Antibody mutations at the surface of a Camelimonas lactis tail assembly chaperone

The antibody Fv covered a mostly helical face of the tail assembly chaperone E/41/14-like protein from Camelimonas lactis, along with a loop near its C-terminal end. All structures and binding outcomes here came from computation, and none was measured.

Target sequence, possibly one domain of the protein: MNSVTLSKPVTVSGQTYTTLTLREPKARDLLAGDHVTGETRKSYALMASLCDVELAVIEELALPDLQAVSEAFAAAMGNGQPPAGAGASQ

Starting Fv: VH: QVQLVQSGAEVKKPGSSVKVSCKASGGTLGNSTVGWVRQAPGQGLEWVGSVNPSSGFTNYARKFQGRVTITADKSSNIAYMELTSLRFEDTAVYYCARRGLDEDSGLFGFLSGAMDVWGQGTTVTVSS VL: QSALTQPPSASGSPGQSVTISCTGTYNDIEGFFHYSWYQQHAGKVPKLMIFEDNVRPSGVPDRFSGSKSGNTASLTVSGLQAEDEADYYCSSLGLLTQRAVFGGGTKLTVL

In silico complex, binder last:
């Protein structure tokens, strides 16, 4: 499980997020974009699904935080390597 | 003005390894992802992989998975690419480049992965 | 083979406009939705000309423009000049995979 600490907290629907935690992906997560309009928003919906948050949370991220969430999403889907894995052998 | 300065040319034998360095000068690597792109003689640009010096996240093109290691030392402002089990087809110029999240490229380069500052290139020749 | 397809060559006379295409495959898993363009003169390092489909970095002449329609990105060079003779590459980042890709390149000849 990967967590991202946000450099700028996000408040959506009265809840403030300072950390987003990505769970292990399930097949249903690949469907999260099916009813979302817009190429980029479909991708955000997949990220939101793994973070178990509303789409609006991803949409409100500062860009450096979106970069970190995108990296964590890629790692969770088997693409790339999270920080601990790459740096551990140095 | 940030510049990326790469290590010098290498001549290597098949089966050996090469490690190319890329140092930021006139600034820092900061939060900018460093990408590695190669170009074989007479050929196009090919993405090898990248590292985010801030998070430590790395990713590699599928064809290089298992043979490449890309790292960054944020304190020294140096990124590295090591390619192992060298083959003749690995003969190329290897560029490092910074992915734009700084003032020069703006935040908008994030979505396309735009690389706004390029190193001078390092020629790696694999021959027996 | 690249996931981004460019014509291998393009040409035009001084003062004309030339458009270079870059066609990718839409894929929810890869997320190749936004494009950059690079110019490379022979023996030189690549230079970023367009990012985010249609934005010019500071210092790039306004005769270079980019656009996107569906899964096809386009680079248009208007008022063609001899110095525009170079190789041009499109590139995209997979938003969901964080892997980048380059097109095969287009050699632009100024007649």
């Amino acid at each position: 499980m990967n967590s991202v600490t946000l450099s700028k907290p996000v408040t959506v629907s009265g809840q403030t997020y300072t950390t987003l935690t990505l769970r292990e992906p399930k097949a249903r997560d690949l469907l999260a974009g099916d009813h979302v309009t817009g190429e980029t928003r479909k991708s955000y919906a997949l990220m939101a699904s793994l973070c178990d948050v509303e789409l609006a949370v991803i949409e409100e991220l500062a860009l450096p935080d979106l970069q970190a969430v995108s990296e964590a999403f890629a790692a969770a889907m088997g693409n790339g390597q999270p920080p601990a894995g790459a740096g551990a052998s140095q | 003005q940030v510049q990326l300065v790469q290590s010098g040319a290498e001549v290597k034998k098949p089966g050996s390894s090469v490690k190319v360095s890329c140092k930021a000068s006139g600034g820092t690597l900061g939060n900018s992802t460093v990408g590695w792109v190669r170009q074989a003689p007479g050929q196009g640009l090919e993405w090898v992989g990248s590292v985010n010096p801030s998070s430590g996240f790395t990713n590699y093109a599928r064809k290089f998975q298992g043979r490449v290691t890309i790292t960054a030392d944020k304190s020294s402002n140096i990124a590295y690419m090591e390619l192992t089990s060298l083959r003749f087809e690995d003969t190329a110029v290897y560029y490092c480049a910074r992915r734009g999240l700084d003032e020069d490229s703006g935040l908008f380069g994030f979505l396309s992965g735009a690389m706004d500052v390029w190193g001078q290139g390092t020629t790696v020749t694999v021959s027996s | 083979q690249s996931a981004l397809t460019q014509p291998p060559s393009a040409s035009g006379s001084p003062g004309q406009s030339v458009t270079i295409s870059c066609t990718g495959t839409y894929n929810d898993i890869e997320g190749f939705f936004h494009y950059s363009w690079y110019q490379q003169h022979a023996g030189k390092v690549p230079k970023l000309m367009i990012f985010e489909d249609n934005v010019r970095p500071s210092g790039v002449p306004d005769r270079f423009s980019g656009s996107k329609s569906g899964n096809t990105a386009s680079l248009t060079v208007s008022g063609l000049q001899a110095e525009d003779e170079a190789d041009y590459y499109c590139s995209s980042l997979g938003l969901l995979t964080q892997r980048a890709v380059f097109g095969g390149g287009t050699k632009l000849t100024v007649l």

Numbering ran sequentially along each chain. Binder residues are marked heavy-chain or light-chain, and unmarked residues belong to the target. Initially, the heavy chain covered L63 to A74 and the loop at G80 and Q81, while the light chain covered E39 to M47 and reached S70, F73 and N79. Each candidate was compared with its parent, the best design up to that point.

Should heavy-chain F57T with light-chain F33V and R99L be adopted, the target would be held more weakly, the prediction indicated. The heavy-chain phenylalanine had spanned E71, A74, G80 and Q81, whereas threonine reached only E71. Light-chain V33 only grazed E39 and T40, and light-chain L99 lost arginine's hydrogen bond to N79. The pose shifted, and new polar contacts with E71 apparently did not compensate.

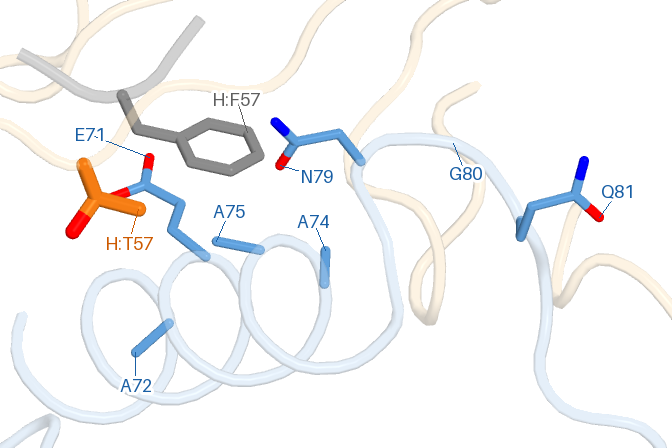
Heavy-chain F57T near E71, A74, G80 and Q81, with the old side chain gray, the new one orange and target residues blue. Only one of the repeated predictions is pictured each time, with dashes for its possible hydrogen bonds; the text follows the consensus of the predictions, so the two can differ.

The candidate carrying heavy-chain F57K, T58Q and L107I was predicted to associate far less readily than the parent. The original residues had supplied the ring over E71, a backbone hydrogen bond with Q81 and packing against L63. No reliable pose emerged, so the cause was unclear.

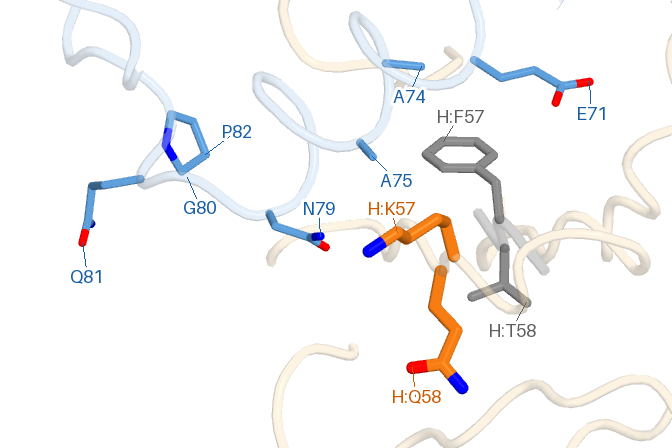
Heavy-chain F57K and T58Q beside E71, G80 and Q81.

Heavy-chain T33I and T58Y improved predicted binding, and this candidate became the parent. In CDR-H1, isoleucine rested against Q67, which threonine had only brushed, and heavy-chain L101 joined it there. In CDR-H2, tyrosine lay against Q81. Both larger side chains may have helped by covering the methylene groups of a glutamine.

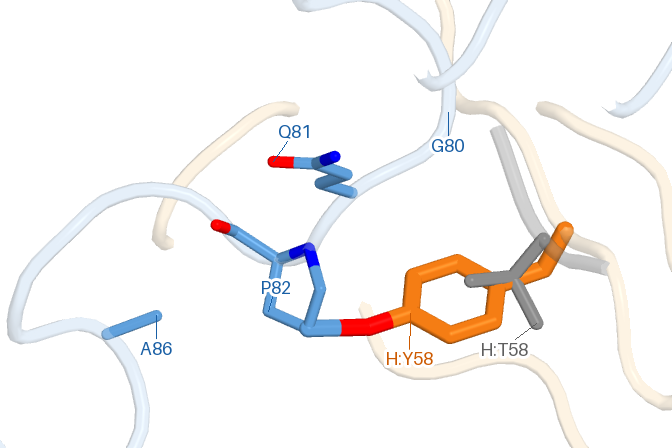
Heavy-chain T58Y beside G80, Q81 and P82.

Heavy-chain S105E with light-chain F33Y and L93F gave a probably better binder by prediction, and all three were carried forward. Light-chain Y33 lay against E39 just as phenylalanine had, and the other two positions had no stable target contact before or after. Any benefit was plausibly indirect: heavy-chain L111 now met T40, while light-chain L95 packed against S70 and light-chain Q98 hydrogen-bonded to it.

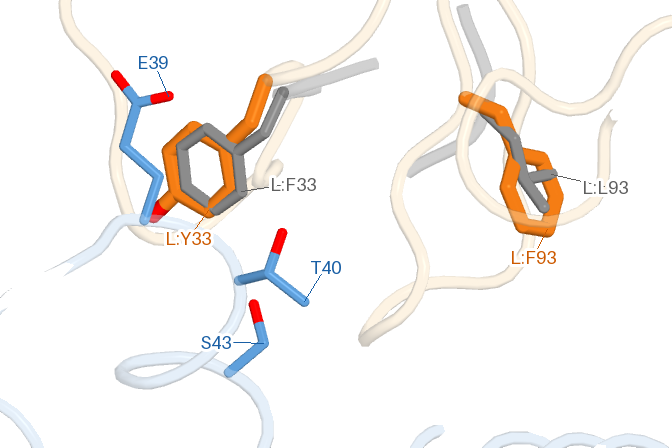
Light-chain F33Y and L93F, with E39, T40 and S43.

With heavy-chain Y58T and E105S and light-chain Y33F, the target was expected to be held about equally tightly, and the parent stayed. Heavy-chain T58 gave up packing on Q81 but made the same backbone hydrogen bond, and light-chain F33 still covered E39. These reversions left only heavy-chain T33I and light-chain L93F in place, suggesting that those two accounted for most of the earlier gains.

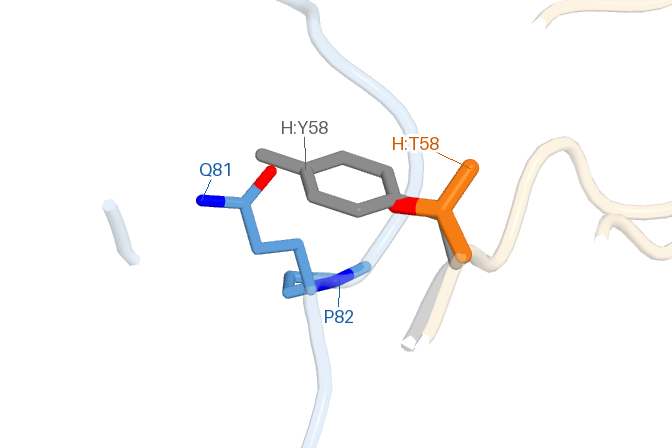
Heavy-chain Y58T next to Q81 and P82.

The variant with heavy-chain S55L and light-chain L95F and Q98R associated far less readily in the model. Heavy-chain L55 exchanged a hydrogen bond to E71 for contact with A68. Light-chain F95 touched more of the target, adding S43 and L66, but light-chain R98 kept only S70 of glutamine's partners. The pose moved and CDR-H2 lost contacts with G80 and Q81, so the added bulk may have displaced the Fv.

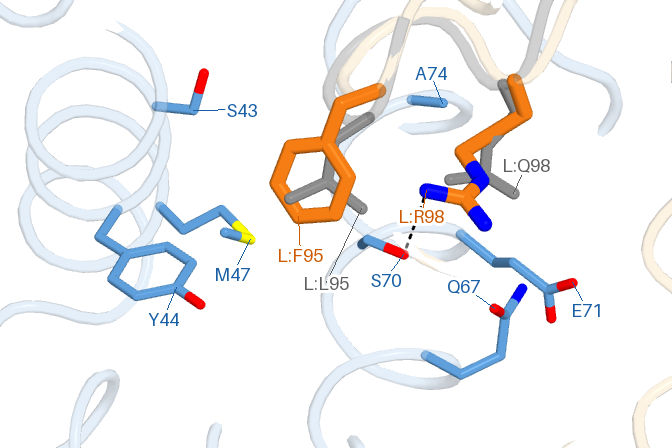
Light-chain L95F and Q98R among Y44, M47, Q67 and S70.

Heavy-chain G56F with light-chain L95V and L96W greatly weakened predicted binding. The new phenylalanine reached P83, but the shorter light-chain V95 fell away from Y44, M47 and S70. Light-chain W96 gained L30 while losing S43 and M47, and the hydrogen bond from light-chain H34 to T40 disappeared. The paired CDR-L3 leucines seemed better sized for the hydrophobic patch around M47.

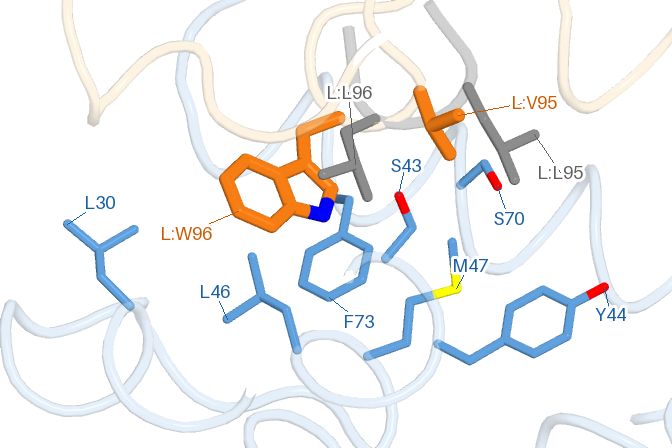
Light-chain L96W and L95V around L30, Y44, M47 and F73.

Heavy-chain Y58L and light-chain Q98Y were computed to make a much worse binder. The leucine preserved both kinds of contact with Q81. Light-chain Y98 lay against S70 and E71 without glutamine's hydrogen bonds to Q67 and S70, and light-chain L95 lost Y44 and S70. That made the ring in place of an amide the likelier cause.

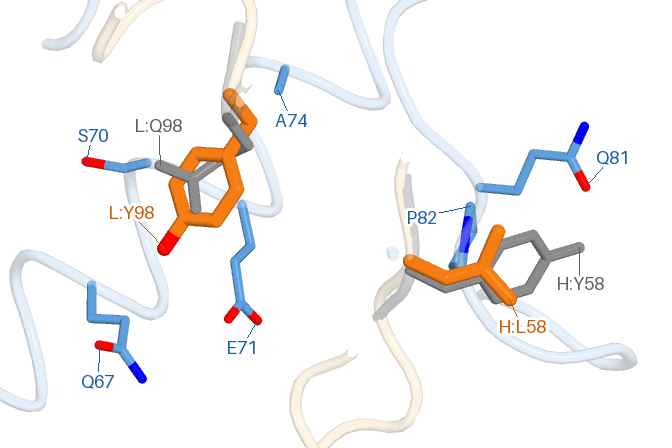
Light-chain Q98Y and heavy-chain Y58L, with Q67, S70, E71 and Q81.

If heavy-chain F57N and N59L and light-chain H34S were adopted, the modelled hold on the target would be far weaker. Heavy-chain N57 hydrogen-bonded to E71 but no longer covered G80 and Q81. Heavy-chain L59 could not make asparagine's hydrogen bond to the G80 backbone, and light-chain S34 lost T40. The pose shifted, perhaps because anchors at both ends of the site had gone.

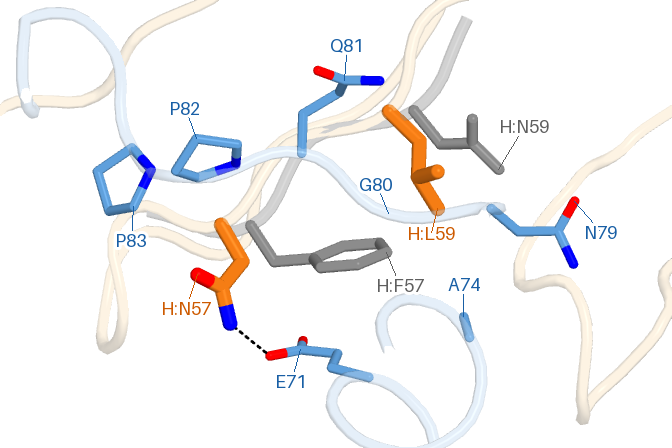
Heavy-chain F57N and N59L near E71, G80 and Q81.

The heavy-chain Y58D and R99P candidate was expected to associate less readily than the parent. Aspartate kept only the backbone bond with Q81, as threonine had done without penalty. Proline removed arginine's hydrogen bond to Q67, and heavy-chain I33 and L101 also left that residue. The arginine may have organized the packing around Q67.

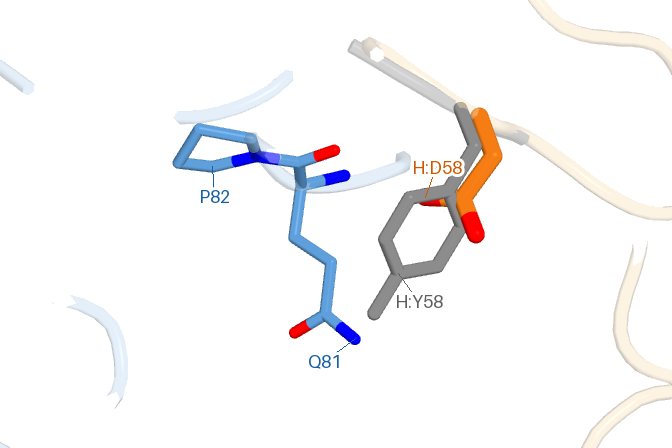
Heavy-chain Y58D beside Q81 and P82.

Heavy-chain Y58T and light-chain Y33I had little effect on predicted binding and were not kept. The backbone bond with Q81 persisted and isoleucine took over the contact with E39, so neither ring appeared necessary. Light-chain D28 came near the like-charged D34 without evident cost.

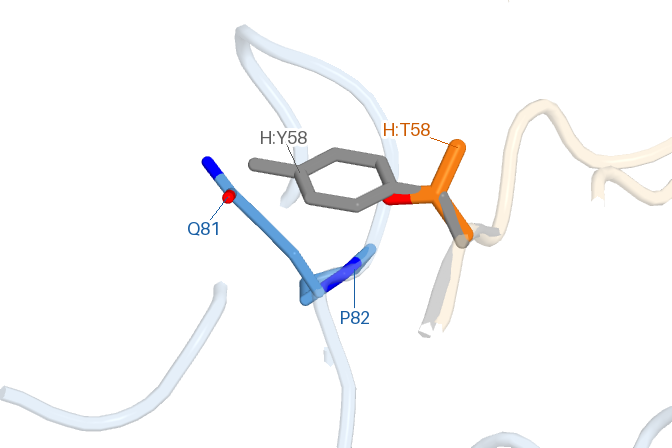
Heavy-chain Y58T with Q81 and P82.

Heavy-chain F57L, R99W and F110L yielded what was probably a far worse binder, according to the model. They replaced the ring over E71 and the loop, a hydrogen-bond donor to Q67, and the ring against L66 and Q67. Without a trustworthy pose, the loss could not be apportioned.

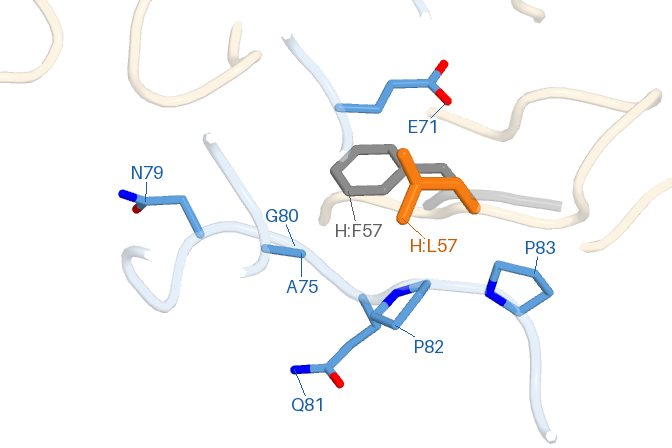
Heavy-chain F57L laid onto the parent's pose, near E71, G80 and Q81.

Were heavy-chain R99E and light-chain H34Y adopted, the target would be expected to be held more weakly. Glutamate lost the hydrogen bond to Q67, and tyrosine only skimmed T40, where histidine had hydrogen-bonded. Heavy-chain I33, L101 and L111 lost the same contacts as in the proline candidate, supporting an organizing role for heavy-chain R99.

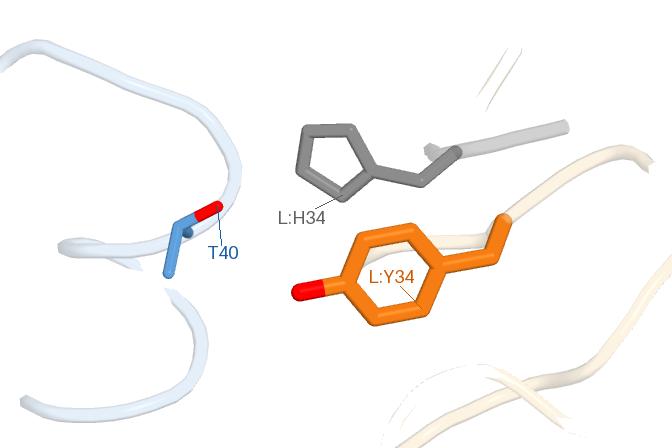
Light-chain H34Y beside T40.

The heavy-chain N52D and F57H variant was computed to associate far less readily, and its pose could not be settled. The asparagine had hydrogen-bonded to E71, so an aspartate there might repel that carboxylate. Histidine also offered a smaller, more polar ring than phenylalanine.

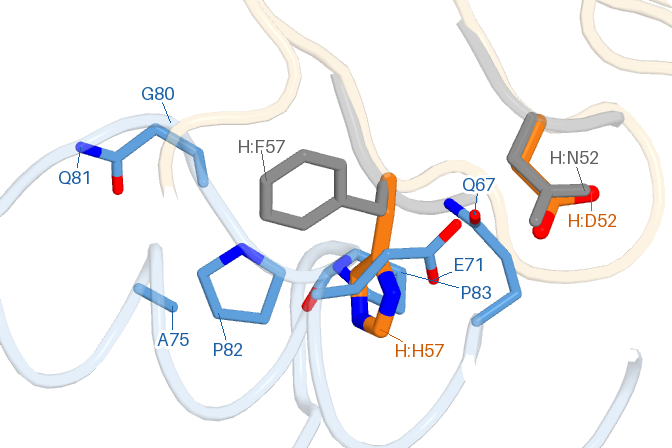
Heavy-chain F57H and N52D laid onto the parent's pose, near E71, G80 and Q81.

Heavy-chain G56K and light-chain Y33L left predicted binding about the same, and the parent was retained. Lysine reached P83, which glycine had scarcely touched, and leucine maintained the contact with E39. Contact with L63 passed from heavy-chain L107 to heavy-chain F108. Both mutated positions appeared to have room for variation.

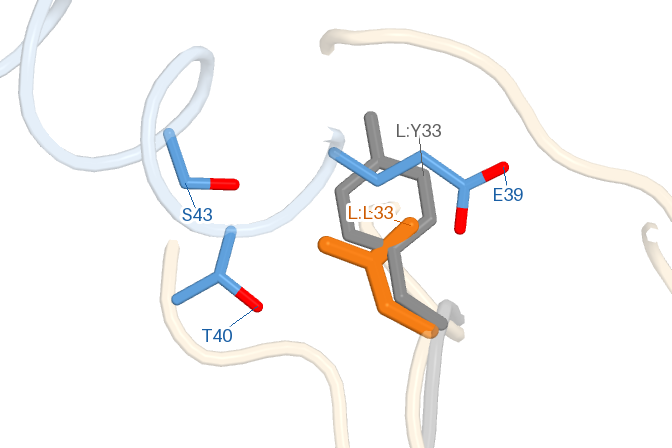
Light-chain Y33L near E39, T40 and S43.

Heavy-chain S54N with light-chain I29L and A100Y produced a probably better binder in the model, and it became the parent. Light-chain L29 reached L30, a hydrophobic contact that isoleucine had not held in the previous parent. The other two positions made no lasting target contact either way. The leucine pairing was the visible explanation, although indirect effects could not be excluded.

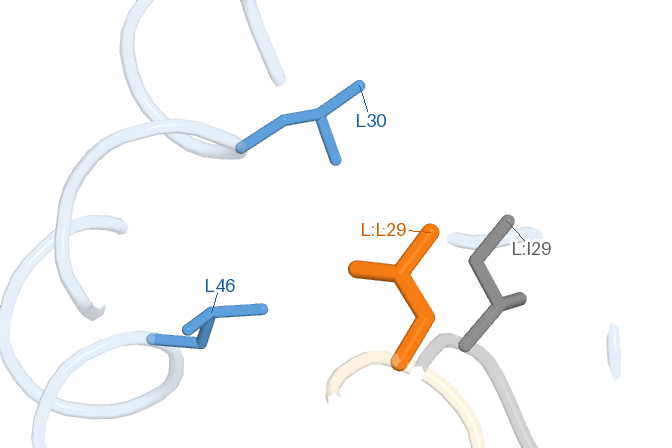
Light-chain I29L with L30 and L46.

Should heavy-chain Y58Q and light-chain Q98T be adopted, the target would be held less tightly, by prediction. Heavy-chain Q58 kept the Q81 contacts and added a hydrogen bond. The shorter light-chain T98 touched S70 and E71 but lost the hydrogen bonds to Q67 and S70, again pointing to glutamine's reach and amide group.

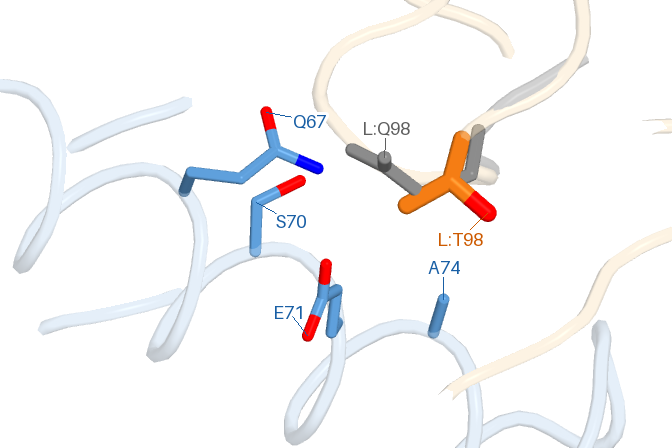
Light-chain Q98T among Q67, S70, E71 and A74.

The best design overall was therefore the last parent, carrying heavy-chain T33I, S54N, T58Y and S105E and light-chain I29L, F33Y, L93F and A100Y. It was predicted to bind far better than the starting Fv, with a confidently modelled interface.

Final Fv: VH: QVQLVQSGAEVKKPGSSVKVSCKASGGTLGNSIVGWVRQAPGQGLEWVGSVNPNSGFYNYARKFQGRVTITADKSSNIAYMELTSLRFEDTAVYYCARRGLDEDEGLFGFLSGAMDVWGQGTTVTVSS VL: QSALTQPPSASGSPGQSVTISCTGTYNDLEGFYHYSWYQQHAGKVPKLMIFEDNVRPSGVPDRFSGSKSGNTASLTVSGLQAEDEADYYCSSFGLLTQRYVFGGGTKLTVL

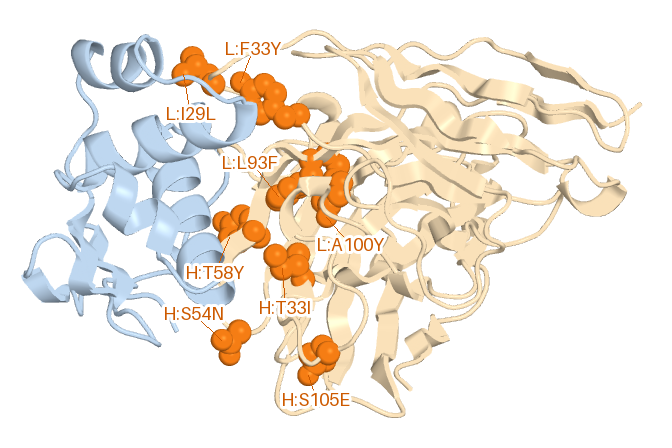
The final complex, with the target pale blue, the binder pale orange and side chains that differ from the start as orange spheres.

Because mutations came in groups, preferences at single positions remained inferences. Along the helix bearing Q67, S70 and E71, the predictions favored hydrogen-bonding side chains at heavy-chain N52, S55 and R99 and light-chain Q98, with hydrophobic cover from heavy-chain I33, L101 and F110. Toward the loop, they favored phenylalanine at heavy-chain 57 and an amide at heavy-chain 59 to bond with the G80 backbone. On the light chain, they favored leucines at 95 and 96 against M47, leucine at 29 against L30, histidine at 34 for T40 and, less directly, phenylalanine at 93.

Heavy-chain 58 accepted threonine or tyrosine, probably because its hydrogen bond used the backbone, and light-chain 33 accepted aromatic residues, leucine or isoleucine. The predictions argued against replacing heavy-chain F57 or R99 or light-chain H34 or Q98, resizing the CDR-L3 leucines, or placing an acid beside E71. Extra contacts were not enough in candidates that gave up these anchors.